# Side-chain replacements in a nanobody against a LysM domain-containing protein

The target was a LysM domain-containing protein from Micrococcales.

Target sequence: MHPPAPVARLVTGPSAPASTEVVVHRGDSLWTIARRDLGPGATDTEVAAAWPHWYAANRDVIGPDPDLLRPGQRLRAPVGAHP

Starting nanobody, numbered sequentially along the chain: QVQLVESGGGSVQAGGSLRLSCVASGDTDSILVVGWFRQAPGKEREGVAALIIVVGETYYADSVKGRFTVSLDNAKNTVYLQMNSLKPEDTALYYCAAWVFAPGRDGRRAGKRYWGQGTQVTVSA

Folding the sequences together gives this model.
């Protein structure tokens, strides 16, 4: 099993703002949330590489099924290493 | 296309151990997340464990944490669920599921999901 190509974007700084949260809207999936976070130029390859990181960062809120999001859930954006 | 086949189920007494296998075939390089689920009679299916392959992180339900361990043998395209200290409430049909690199239609899923047919685990008192 091989992961998809790594995301090539350079992210400045290791810390994300403490208040970065996304609220799940009706019809959202981790795919749509990841695409929205990456912006309008994101490729399917970039989105596919990103959504598992959203799941990892929020697995305690989401639970064991990455497809079971509920409207109103608050998810944290995945971040690089924090000091 | 991905196919998943579970094996390793059976009957054991409480306190015993079993190891389940989930063998993947087809486009296995596209697999991003593997999950183990279970469904006991009269209950809803519940998640047991997940392996997020791209980041190497695992998740365990509180009811099994410390007793169950997920591992991957990538050379065999096999994910294992080692189940120790089994209890009667662990009795269920166990399934593996895989999420693959492919967008859901119109982005409604994180990715395309495939299920195995399940393997029965029965734990007697």
């Amino acid at each position: 099993m091989h992961p998809p190509a790594p995301v090539a974007r350079l992210v400045t700084g290791p810390s994300a703002p403490a208040s970065t949260e996304v609220v799940v809207h009706r019809g959202d999936s981790l795919w749509t949330i990841a695409r929205r976070d990456l912006g309008p130029g994101a490729t399917d390859t970039e989105v596919a590489a990103a959504w598992p990181h959203w799941y990892a960062a929020n697995r305690d809120v989401i639970g064991p099924d990455p497809d079971l999001l509920r409207p109103g859930q608050r998810l944290r954006a995945p971040v690089g290493a924090h000091p | 296309q991905v196919q998943l086949v579970e094996s390793g189920g059976g009957s054991v007494q409480a306190g015993g151990s079993l190891r389940l296998s989930c063998v993947a075939s087809g486009d296995t390089d596209s697999i991003l997340v593997v999950g183990w689920f279970r469904q006991a009679p009269g209950k809803e299916r519940e998640g047991v464990a997940a392996l997020i392959i791209v980041v190497g992180e695992t998740y365990y339900a509180d009811s099994v944490k410390g007793r169950f361990t997920v591992s991957l043998d990538n050379a065999k395209n096999t994910v294992y669920l080692q189940m120790n200290s089994l209890k009667p409430e662990d009795t269920a049909l166990y399934y593996c599921a895989a999420w693959v690199f492919a967008p859901g239609r119109d982005g409604r899923r994180a990715g395309k999901r495939y299920w195995g047919q399940g393997t029965q685990v029965t734990v007697s008192a």

All structures and outcomes were obtained by computation, not by experiment.

## CDR3 and its neighbouring loops

The first round put glutamate in place of binder Asp29, which grazed target Met1 and His2, and serine in place of Ala110. The alanine lay against target Trp51, and its backbone hydrogen-bonded to Trp51 and Asp67. This variant was predicted to bind worse than the starting design. Glu29 made no lasting contact, and Ser110 kept the packing but lost both bonds, perhaps because a hydroxyl suited this site poorly.

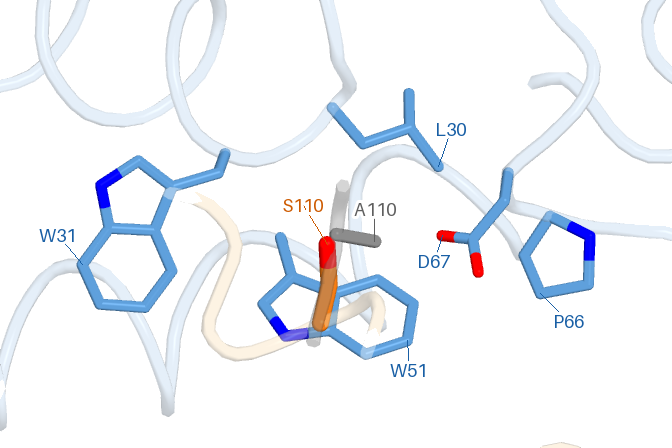
Serine (orange) in place of Ala110 (gray), with target Trp31, Trp51 and Asp67 (blue). In every panel, a dashed line is a polar contact in that particular model; the discussion ignores those that don't recur across predictions.

The second round placed glutamate at binder Ala102 and proline at Asp106, neither of which had steadily touched the target. Predicted binding was stronger, and the variant became the running best. Neither new residue made steady contact, and binder Gly107 lost its backbone bond to target Ser29, so the contacts did not explain the gain.

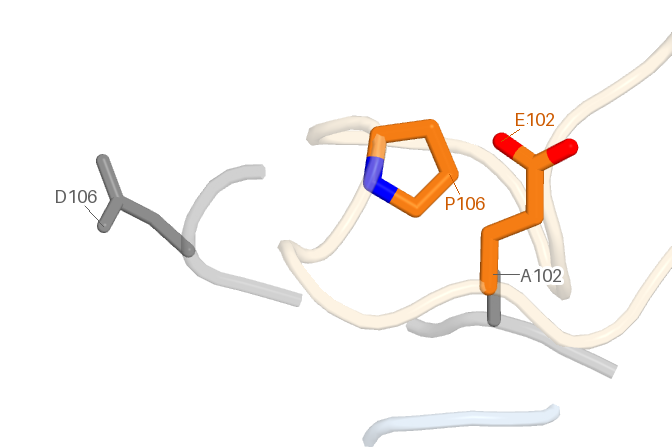
Proline in place of Asp106 and glutamate in place of Ala102, with the old binder laid onto the new pose.

Next came tyrosine in place of binder Ala50, which touched target Tyr55 and Pro64, and methionine in place of Ala110, beside target Trp51 and Asp67. Computed affinity fell sharply. No reliable bound arrangement emerged, suggesting that one or both alanine sites lacked room for a large side chain.

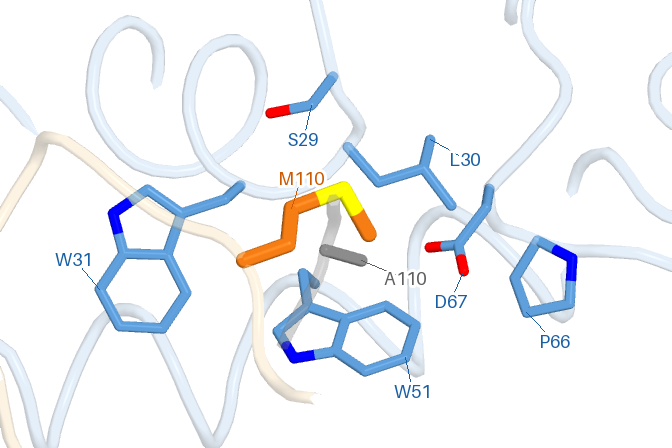
Methionine in place of Ala110, with target Leu30, Trp31, Trp51 and Asp67.

In the fourth round, valine replaced binder Phe101, which spanned target Trp31, Asp44, Thr45 and Ala48, and glycine replaced Ala110 against target Trp51. The variant was predicted to bind far worse. Val101 reached only Ala48, while Gly110 lost the backbone bonds and merely brushed target Trp31 and Trp51. Both replacements removed nonpolar surface, which probably loosened the fit.

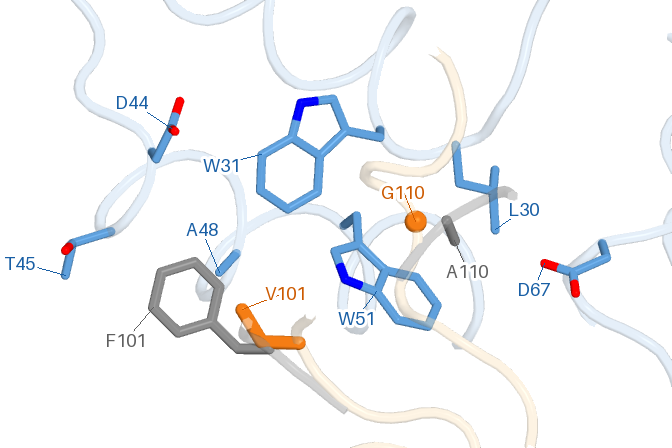
Glycine in place of Ala110 and valine in place of Phe101, with target Trp31, Thr45, Ala48 and Trp51.

## CDR2 and the surface from target His53 to Asp67

The fifth round introduced tyrosine in place of binder Val55, which rested on target His53, and histidine in place of Arg108, which grazed target Ser29 and Asp67. Modelled binding was weaker than that of the running best. The tyrosine added a hydrogen bond to His53, and His108 skimmed target Gly27 and Ser29. However, binder Ile52 and Val54 left target Pro52, and binder Thr58 lost its backbone bond to target Arg59, suggesting that CDR2 had been displaced.

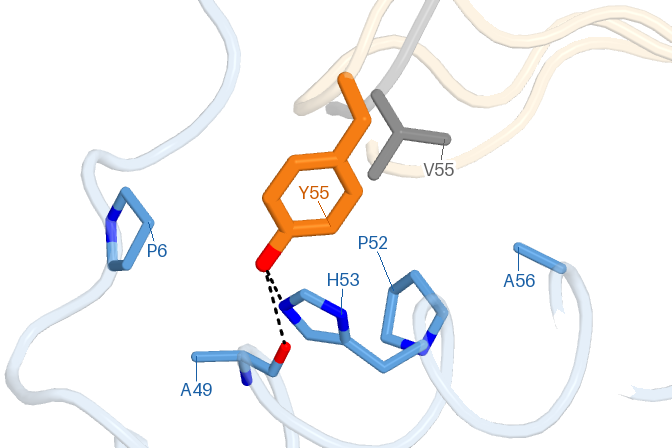
Tyrosine in place of binder Val55, with target Pro52, His53 and Ala56.

Threonine then replaced binder Leu32, which covered target Trp51 and Pro52, and leucine replaced binder Tyr59, which lay along target Arg59, Gly63 and Pro64. Predicted affinity rose, and both replacements were carried forward. Thr32 retained only Pro52, and binder Phe101 left target Trp31, but Leu59 kept the tyrosine's partners and added target Tyr55. A branched aliphatic side chain may have fitted there better than a flat ring, although neither replacement was tested alone.

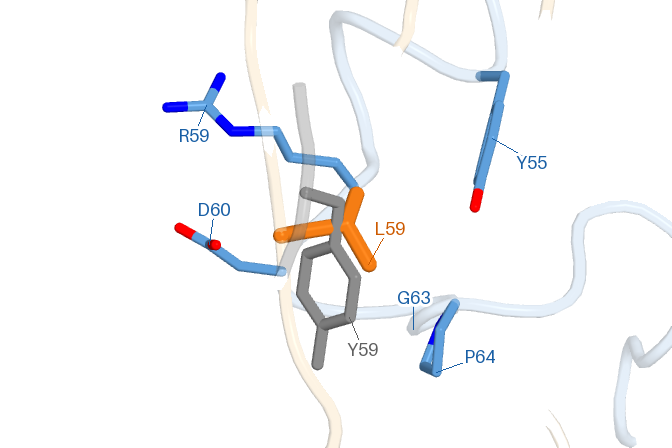
Leucine in place of binder Tyr59, with target Tyr55, Arg59, Gly63 and Pro64.

The seventh round returned tyrosine in place of Leu59 on that same patch and put threonine in place of binder Arg113, which formed a salt bridge with target Asp67. The variant was expected to bind far worse. It could not be placed on the target with confidence; losing the leucine's fit, the charge pair or both was a plausible cause.

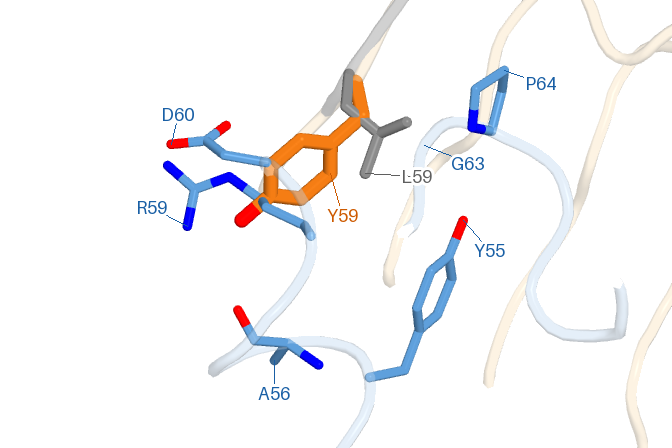
Tyrosine in place of binder Leu59, laid onto the earlier design's pose, with target Tyr55, Arg59 and Pro64.

## The target helix around Trp51

The eighth round put asparagine in place of binder Trp99, which lay against target Trp51, Pro66 and Asp67 and hydrogen-bonded to the last. Glycine also replaced Pro106, which by then touched target Trp31. Predicted binding was far weaker than that of the running best. Asn99 kept only the hydrogen bond, Gly106 made no steady contact, and binder Ala110 lost its bond to Trp51. Gains elsewhere, including a salt bridge from binder Arg113 to target Asp65, apparently could not offset the lost packing.

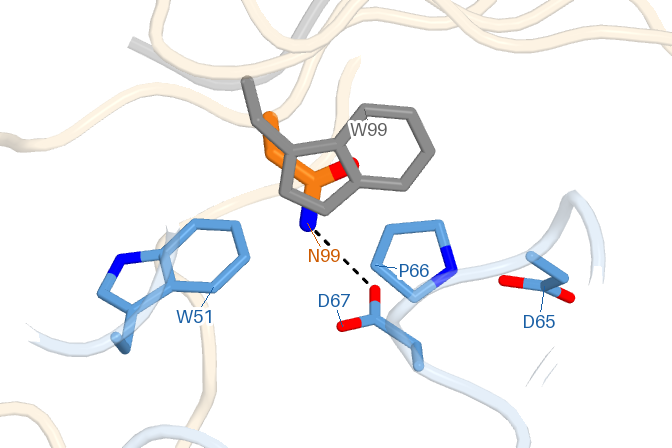
Asparagine in place of Trp99, with target Trp51, Pro66 and Asp67.

Threonine next replaced binder Val33, which touched target Trp51 and Tyr55, and leucine replaced Glu102, which grazed target Ala48. Computed affinity moved downward. Thr33 kept Tyr55 but lost Trp51, and Leu102 only brushed target Trp31 and Ala48. Threonine resembles valine in shape, but its hydroxyl may have been a poorer partner for the aromatic rings.

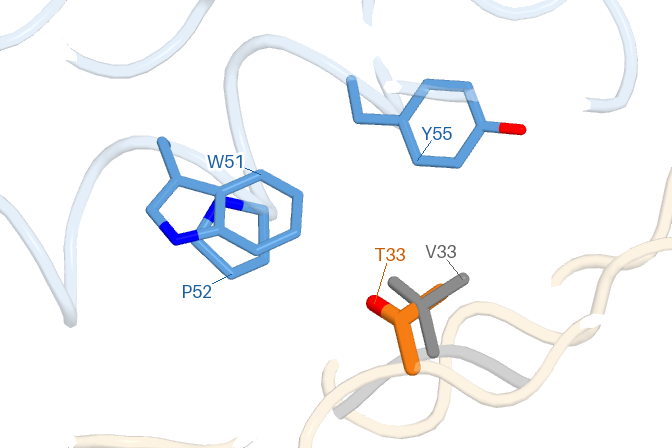
Threonine in place of Val33, with target Trp51, Pro52 and Tyr55.

The tenth round tried tyrosine in place of binder Val54, on target Pro52 and His53, and tryptophan in place of Phe101, then on target Ala48 and Ala49. This variant was predicted to bind worse. Tyr54 lay against His53 and hydrogen-bonded to it but left Pro52, while Trp101 added target Thr45. The larger rings may have fitted less comfortably despite their new contacts.

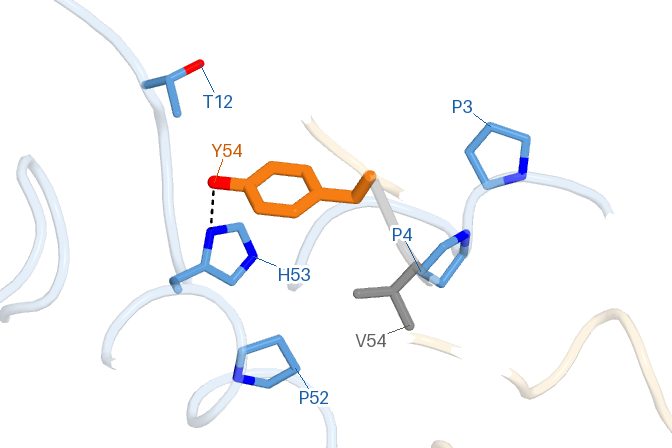
Tyrosine in place of Val54, with target Pro52 and His53.

Asparagine in place of binder Trp99 was then paired with tyrosine in place of Ala110; both original residues engaged target Trp51 and Asp67. Modelled binding was much weaker than that of the running best. Asn99 touched only Trp51, and Tyr110 made glancing contacts without the backbone bonds. Binder Phe101 and Arg113 gained contacts, but these seemed a poor substitute for the close fit around Trp51.

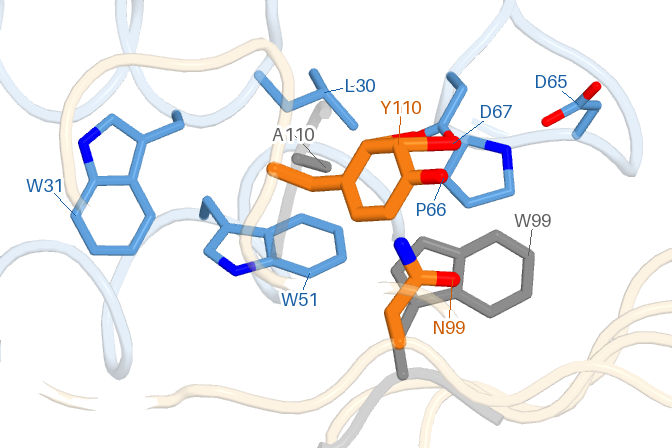
Tyrosine in place of Ala110 and asparagine in place of Trp99, with target Trp31, Trp51, Pro66 and Asp67.

In the twelfth round, phenylalanine replaced binder Val54 against target Pro52 and His53, and leucine replaced Pro103 against target Thr45. Predicted affinity declined. Phe54 kept both partners and Leu103 added target Asp44, so the contacts offered no clear explanation.

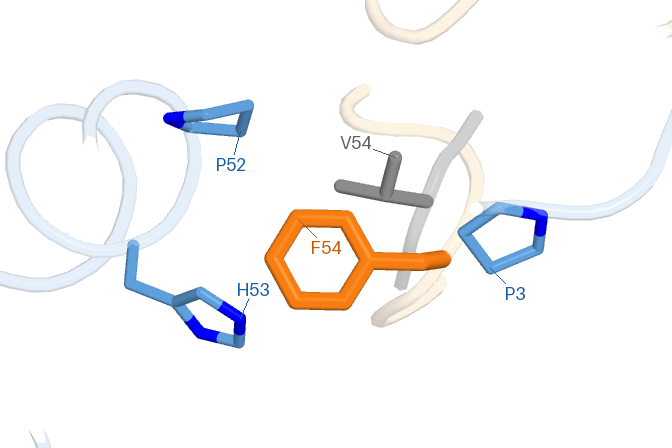
Phenylalanine in place of Val54, with target Pro3, Pro52 and His53.

The thirteenth round put tyrosine in place of binder Val33, beside target Trp51 and Tyr55, and aspartate in place of Pro103, beside target Thr45. The variant was predicted to bind far worse, and no dependable model of the complex resulted. The tyrosine may have crowded the aromatic pair, or the aspartate may have been repelled by target Asp44.

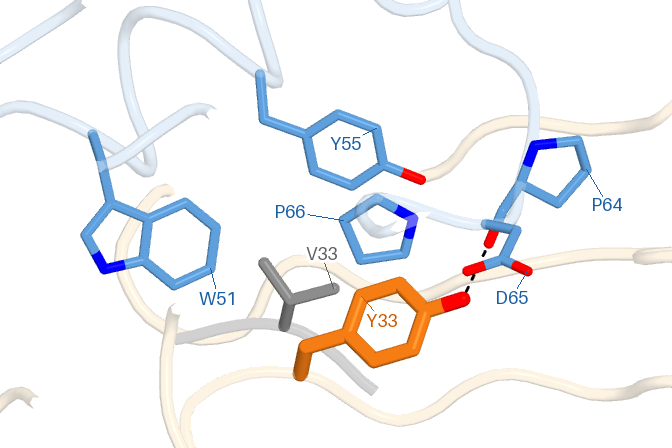
Tyrosine in place of Val33, with target Trp51, Tyr55 and Pro66.

## The nonpolar face of target Trp51, Pro52 and Tyr55

Proline next replaced binder Ile52, which touched target Tyr55 and Ala56, and phenylalanine replaced Leu59, which touched target Tyr55, Arg59, Gly63 and Pro64. Computed binding was far weaker than that of the running best. The proline kept both partners, but Phe59 lost Tyr55, although binder Ala50 now reached it. The aromatic ring may have fitted poorly, or proline may have strained the CDR2 backbone.

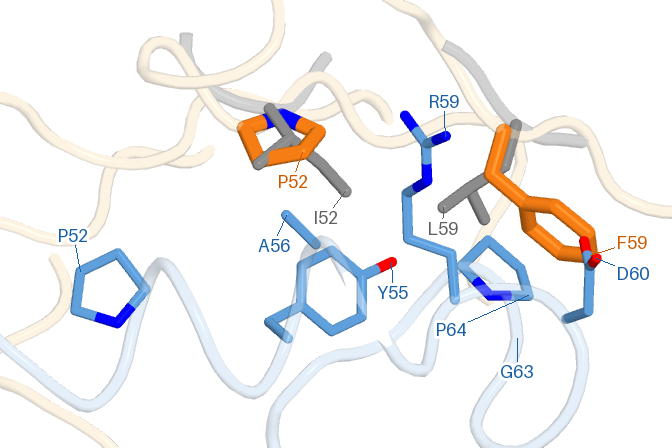
Phenylalanine in place of binder Leu59 and proline in place of Ile52, with target Tyr55, Ala56, Arg59 and Pro64.

The fifteenth round combined tyrosine in place of binder Leu59, on the target's Tyr55 patch, with glycine in place of Ala110, which touched target Leu30 and Trp51 and bonded to Trp51 and Asp67. Predicted affinity dropped steeply. Tyr59 missed Tyr55, Gly110 only grazed target Trp31, and binder Ala50 left target Pro64. Although contacts formed elsewhere, the losses echoed earlier rounds and suggested that both sites had been weakened.

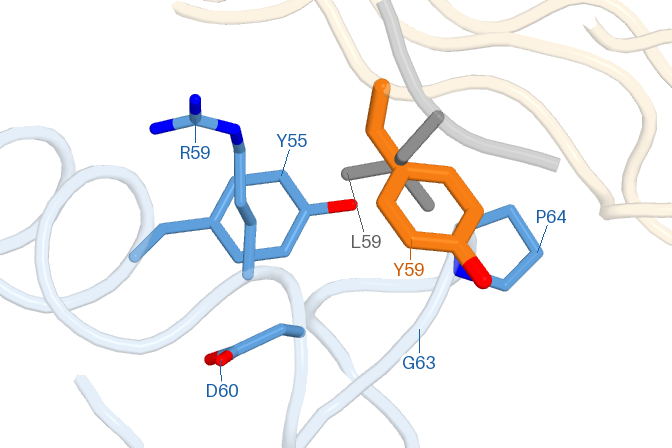
Tyrosine in place of binder Leu59, with target Tyr55, Arg59, Gly63 and Pro64.

The sixteenth round introduced arginine in place of binder Ser30, which had no steady contact, and leucine in place of Thr32, which touched target Pro52. The variant was predicted to bind better and became the running best. Arg30 found no lasting partner, whereas Leu32 covered target Ala48, Trp51 and Pro52, and binder Val54 left Pro52. Broader nonpolar packing was a plausible reason, though a contribution from arginine could not be excluded.

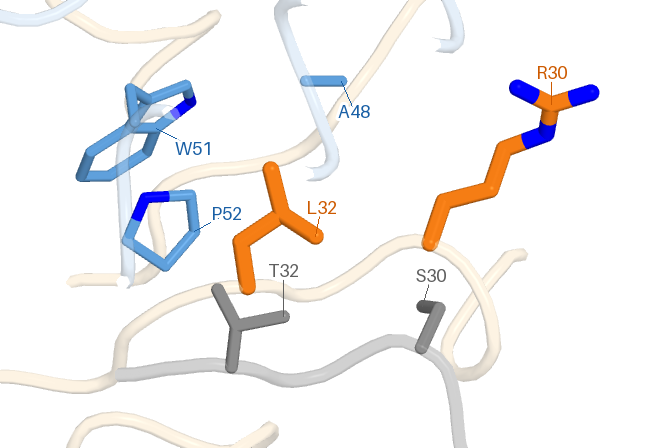
Leucine in place of Thr32 and arginine in place of Ser30, with target Ala48, Trp51 and Pro52.

## The interface as a whole

The sixteenth variant was the best overall, with a confidently modelled interface and far better predicted binding than the starting design. It carried Arg30, Leu59, Glu102 and Pro106, with the original Leu32 restored.

Final sequence: QVQLVESGGGSVQAGGSLRLSCVASGDTDRILVVGWFRQAPGKEREGVAALIIVVGETLYADSVKGRFTVSLDNAKNTVYLQMNSLKPEDTALYYCAAWVFEPGRPGRRAGKRYWGQGTQVTVSA

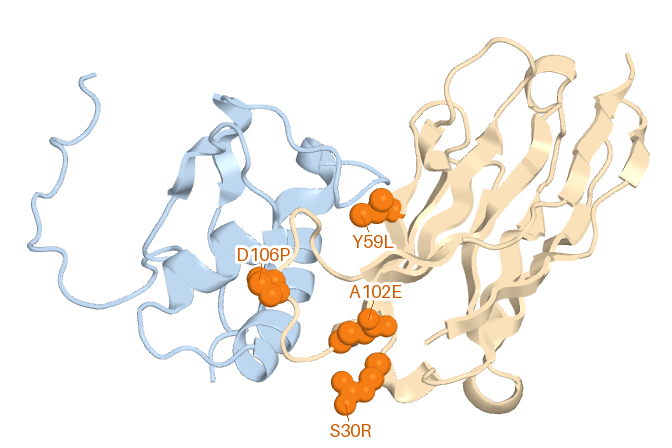
The final complex, with the target pale blue, the binder pale orange and the side chains that differ from the start as orange spheres.

Because replacements came in pairs, the preferences of single positions remained inferences. The predictions favored close nonpolar packing around target Trp51 and Tyr55, supplied by binder Leu32, Val33, Ile52 and Leu59, with a small Ala50 against target Pro64. In CDR3 they favored aromatic side chains at Trp99 and Phe101, and alanine at 110, the only residue tried there that held the backbone bonds to target Trp51 and Asp67. Polar support came from binder Trp99 bonding to Asp67, and from binder Glu57 and the Thr58 backbone engaging target Arg59, although those two positions were never varied.

The predictions disfavored variants with aromatic rings at binder positions 33, 50, 54 or 55, or with a ring in place of Leu59. They also went against threonine at 33, proline at 52, asparagine at 99, and every replacement tried for Phe101, Pro103, Ala110 or Arg113. Overall, they favored preserving the fit of these side chains over adding bulk to gain another contact.